Mutational analysis of an antibody Fv against a Sphingobacteriaceae helix-turn-helix protein

The site on this helix-turn-helix protein from Sphingobacteriaceae is a small patch of leucine and valine bordered by lysine, glutamate and neutral polar residues. An antibody has to cover the nonpolar center while finding partners for the charged and hydrogen-bonding groups around it, which otherwise interact well with water.

Target sequence: MAKKEKKEPIYRIGAILAEQGVKKEVFAGLVGVNSGTVSEWINHKGYPEASRLPKIAEVLNVNRQLLLIETKPKEGKSPAQIKTEEKETR

Starting Fv: VH: QVQLVQSGSELKKPGASVRISCKASGYTFTRLPTNWVRQAPGQGLEWMGWIAAFISETTYAQAFTGRFVFSLDTSVNTAYLQINSLEAGDTAVYYCARDPKFGTTYFAYWGQGTLVTVSS VL: QSALTQPPSASGSPGQSVTISCTGTSSNIGGYDYVSWYQQHPGSAPKLIIYEVSKRASGVPDRFSGSKSGNTASLTVSGLQAEDEADYYCSSFTEGAGYVFGGGTKLTVL

All structures and binding effects described here are computed, and however plausible, none has been measured. Residues are numbered sequentially along each chain, without an antibody numbering scheme. Each candidate is made from, and compared with, the best design so far, called the template.

In the starting model, heavy-chain W50, I55 and F102 gather around target L30. Light-chain Y32, Y34 and F93 lie against target E25, and salt bridges join heavy-chain E57 to target K55 and light-chain E52 to target K23.

Heavy-chain R31Y is predicted to impair binding. In the template, this CDR-H1 arginine rests against target N61, whereas the tyrosine candidate cannot be placed reliably on the target. A rigid ring may suit this polar edge less well than a flexible, charged side chain.

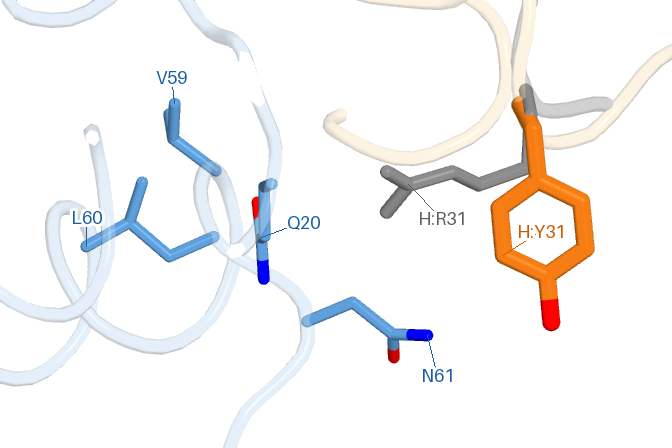
Heavy-chain R31Y near target Q20, V59, L60 and N61, with the old side chain in gray, the new one in orange and target residues in blue. In every panel, a dashed line is a polar contact in that particular model; some don't hold up in repeat predictions, and the text doesn't count them.

Heavy-chain G103Y with light-chain Y32W comes out behind in the prediction. G103 in CDR-H3 forms a main-chain hydrogen bond with the backbone of target K23, and Y32 in CDR-L1 lies against target E25. The candidate's binding geometry is uncertain. Added bulk could obstruct either close approach, but the two effects cannot be separated.

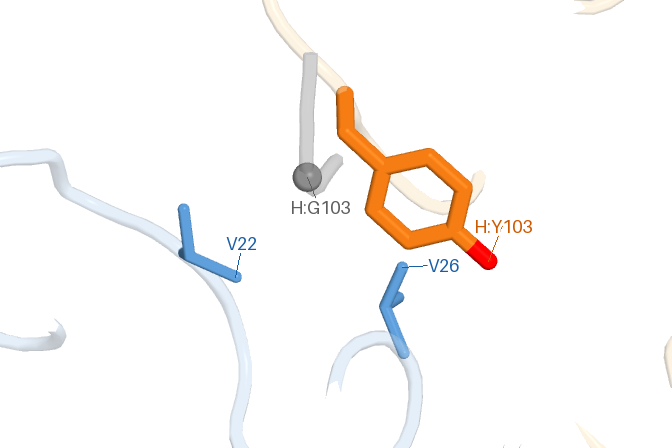
Heavy-chain G103Y, overlaid on the earlier design's pose, with target V22 and V26.

Heavy-chain P33L is expected to give a much stronger binder. The CDR-H1 proline has no persistent target contact, while leucine just reaches target V26 and L30, and nearby heavy-chain R31 gains a hydrogen bond to target Q20. Leucine suits the nonpolar patch, but so light a contact suggests that replacing proline also lets the loop settle differently. This candidate becomes the template.

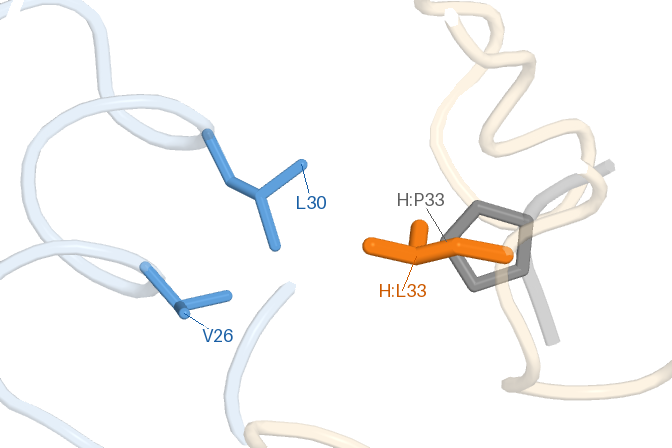
Heavy-chain P33L with target V26 and L30.

The heavy-chain L33V/F54L candidate is expected to be a weaker binder. The shorter valine loses leucine's light contact with target V26 and L30. In CDR-H2, F54 grazes target E58 and V59, and its replacement grazes E58 and N61. Both mutations withdraw from nonpolar target residues, so either could account for the loss.

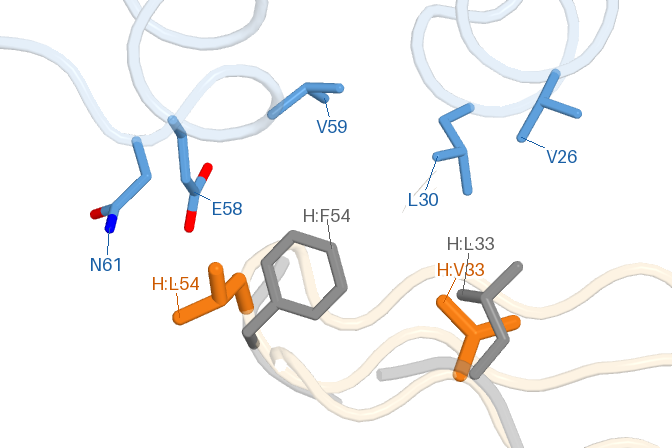
Heavy-chain L33V/F54L with target V26, L30, E58, V59 and N61.

Heavy-chain F102Y/G103W is predicted to impair binding severely. In the template, F102 sits against target V22 and L30, next to the backbone hydrogen bond between G103 and target K23. No dependable arrangement emerges for the candidate. A hydroxyl on the nonpolar patch and an indole in place of glycine are both plausible liabilities.

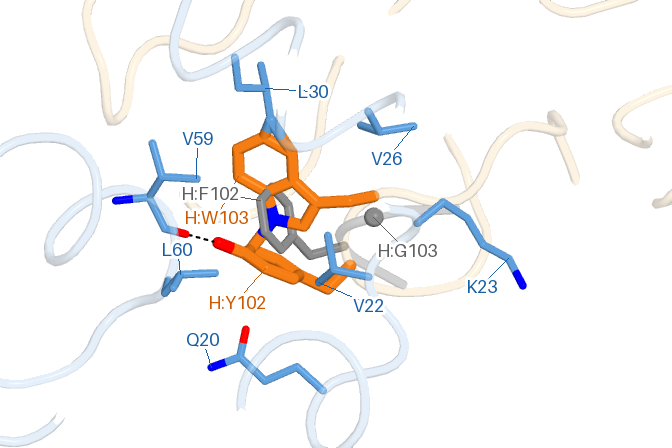
Heavy-chain F102Y/G103W with target residues including V22, K23, V26 and L30.

Heavy-chain K101R comes out about level in the prediction. The CDR-H3 lysine hydrogen-bonds to the backbone of target Q20, and arginine reaches the backbone of both Q20 and G21. The charge is conserved and the added bond brings no evident benefit, so the template keeps lysine.

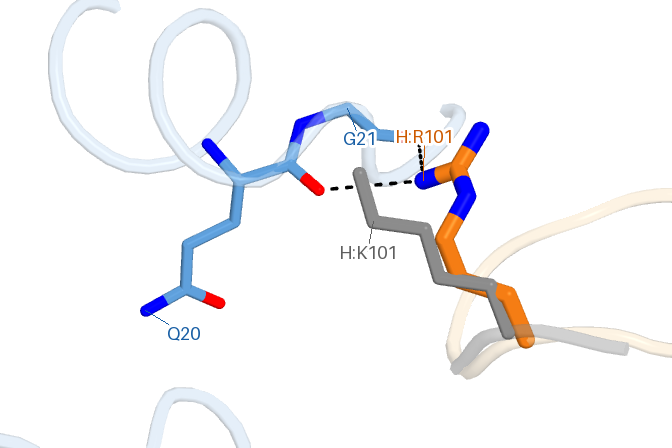
Heavy-chain K101R with target Q20 and G21.

With heavy-chain R31K/I55G, the Fv is expected to be a far weaker binder. R31 in this template hydrogen-bonds to target Q20 and the V59 backbone while resting against N61, and I55 in CDR-H2 covers target L30, E58 and V59. The candidate's contacts cannot be assigned with confidence. Lysine lacks arginine's broad array of hydrogen-bond donors and glycine removes a nonpolar side chain, so both may contribute.

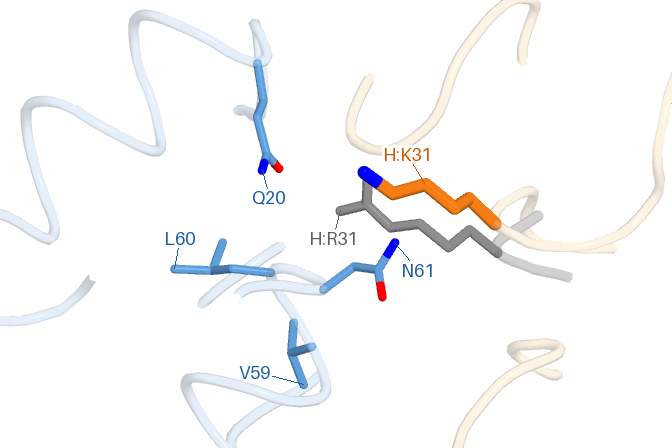
Heavy-chain R31K with target Q20, V59, L60 and N61.

Heavy-chain R31L/F54M comes out far behind in the prediction. Leucine cannot form arginine's hydrogen bonds to target Q20 and V59, and it only brushes N61. Methionine keeps phenylalanine's marginal contact with target E58 and V59, and heavy-chain L33 settles more firmly against target L30. The lost hydrogen bonds are the likelier cause, although the pair does not isolate them.

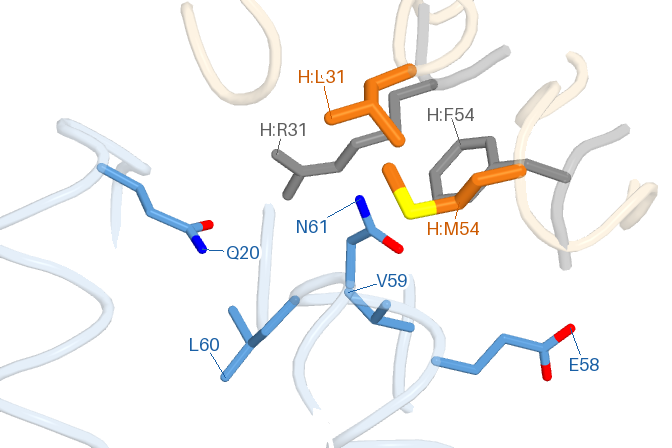
Heavy-chain R31L/F54M with target Q20, E58, V59, L60 and N61.

The single mutation heavy-chain R31M is predicted to impair binding greatly. Methionine is long and flexible, but it has no charge and cannot donate arginine's hydrogen bonds to target Q20 and V59. Its own placement is unresolved. The result suggests that this position depends on the guanidinium group more than on reach alone.

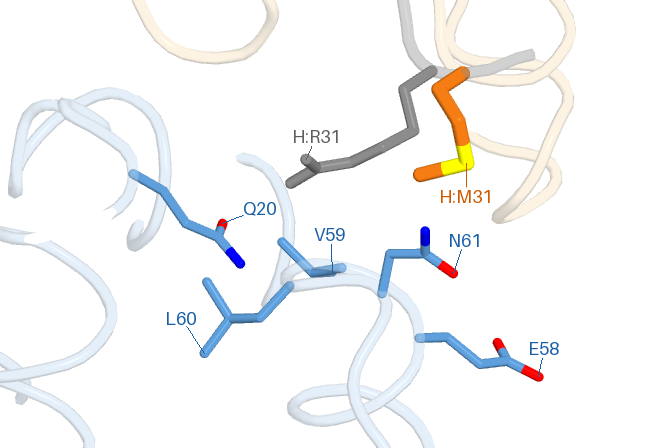
Heavy-chain R31M with target Q20, E58, V59, L60 and N61.

A weaker binder is expected from light-chain E95F. The CDR-L3 glutamate lies against target S35 and hydrogen-bonds to its side chain and backbone. Phenylalanine instead leans on target V33 and N34, a contact that apparently does not repay the loss of polar bonds to the serine.

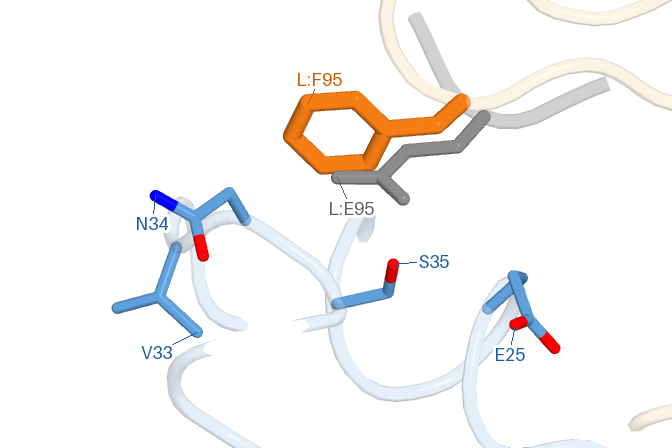
Light-chain E95F with target E25, V33, N34 and S35.

In the prediction, heavy-chain K101G/F102Y comes out far behind. Glycine removes the side chain that bonds to the target Q20 backbone and may loosen CDR-H3, while tyrosine adds a polar group to the ring that covers target V22 and L30. The modelled complex is too uncertain to show which matters more.

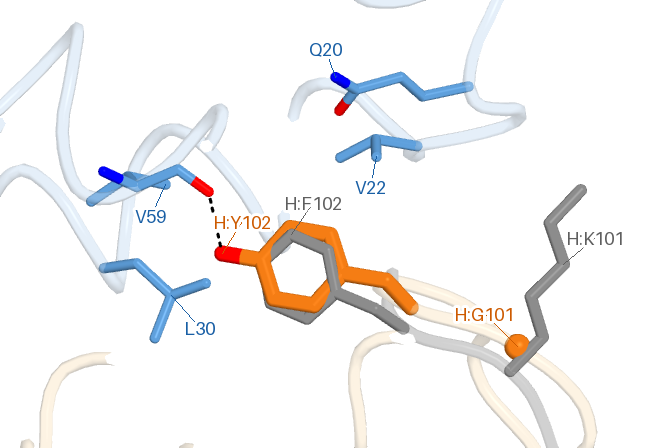
Heavy-chain K101G/F102Y with target Q20, V22, L30 and V59.

Heavy-chain F102H is expected to be a much weaker binder. A smaller, more polar ring replaces the phenyl group against target V22 and L30, and the candidate finds no well-defined position. This points to a need for a large nonpolar side chain, consistent with both candidates that contain F102Y.

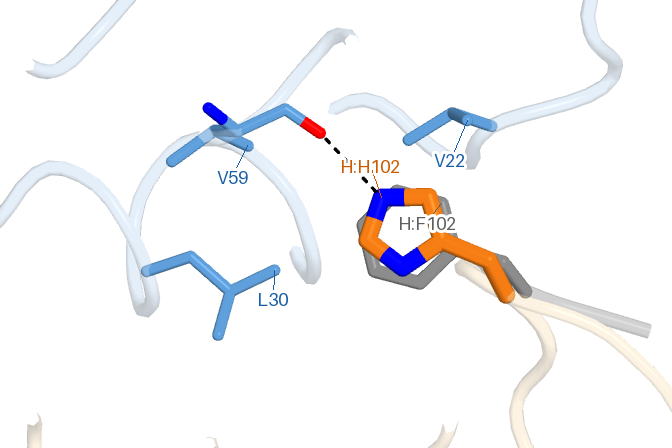
Heavy-chain F102H with target V22, L30 and V59.

Heavy-chain P100R together with light-chain G98M is predicted to improve binding. Neither position, in CDR-H3 and CDR-L3 respectively, contacts the target consistently before or after mutation, although heavy-chain L33 now sits firmly against target L30. An indirect effect on loop shape is possible, but direct contacts do not explain the gain. Both mutations enter the template.

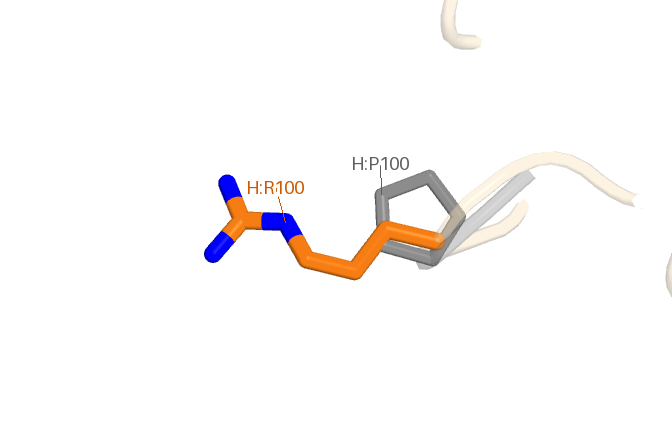
Heavy-chain P100R, with no target residue near enough to be drawn.

Light-chain Y32G comes out far behind the new template in the prediction. The tyrosine lies against target E25, and glycine keeps no lasting contact. The ring probably supplies a broad surface for the glutamate's methylene groups, and its removal may also make CDR-L1 more flexible.

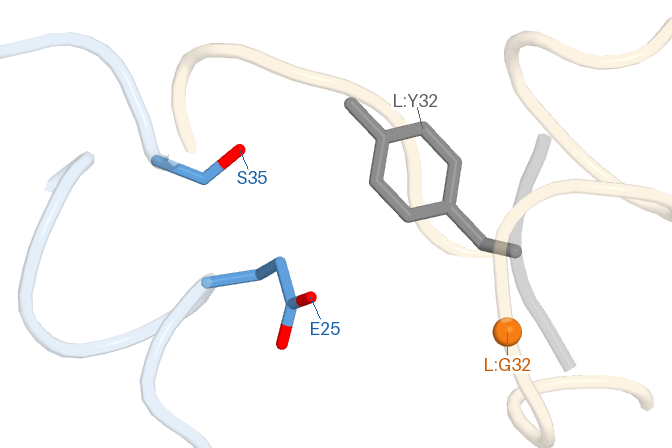
Light-chain Y32G with target E25 and S35.

Combining heavy-chain K101R with light-chain T94V is expected to yield a stronger binder. Lysine and arginine alike only skim target Q20 and G21 here, and neither threonine nor valine at the CDR-L3 position holds a target contact, so the contacts leave the gain unexplained. The earlier neutral result for K101R hints at a role for T94V, but the template has since changed and neither can be credited alone. Both are retained.

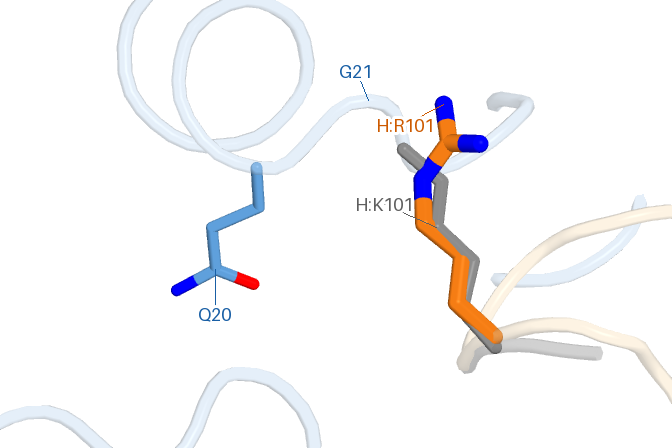
Heavy-chain K101R beside target Q20 and G21.

This last candidate is the best overall, carrying heavy-chain P33L/P100R/K101R and light-chain T94V/G98M. It comes out far ahead of the starting Fv in the prediction, and its interface is modelled with confidence.

Final Fv: VH: QVQLVQSGSELKKPGASVRISCKASGYTFTRLLTNWVRQAPGQGLEWMGWIAAFISETTYAQAFTGRFVFSLDTSVNTAYLQINSLEAGDTAVYYCARDRRFGTTYFAYWGQGTLVTVSS VL: QSALTQPPSASGSPGQSVTISCTGTSSNIGGYDYVSWYQQHPGSAPKLIIYEVSKRASGVPDRFSGSKSGNTASLTVSGLQAEDEADYYCSSFVEGAMYVFGGGTKLTVL

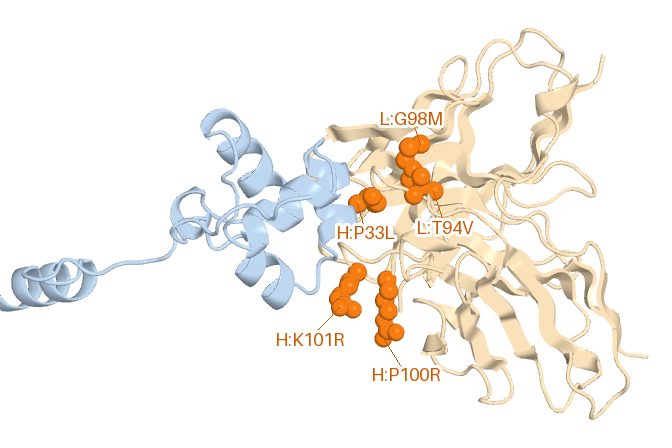
The final complex, with the target in pale blue, the Fv in pale orange and side chains that differ from the start as orange spheres.

The predictions favor a binder that covers target V22, L30 and V59 with large nonpolar side chains, here heavy-chain L33, W50, F54, I55 and F102. Around that core they favor arginine at heavy-chain 31, which in the final model bonds to target Q20 and the V59 and L60 backbone, glutamate at light-chain 95 for target S35, and tyrosine at light-chain 32 against target E25. The heavy-chain G103 backbone bond persists in the final model, as do the untested contacts of light-chain Y34 and F93 and the salt bridges to target K23 and K55.

The changes to avoid are those that replace heavy-chain R31, make heavy-chain F102 more polar, strip the ring from light-chain Y32 or trade the hydrogen bonds of light-chain E95 for nonpolar contact. Bulk at heavy-chain 103 and shorter side chains at heavy-chain 33 and 55 also look unfavorable, though that evidence comes from paired mutations. The predicted gains come from loop positions that initially have little or no target contact, with the main interface residues left in place.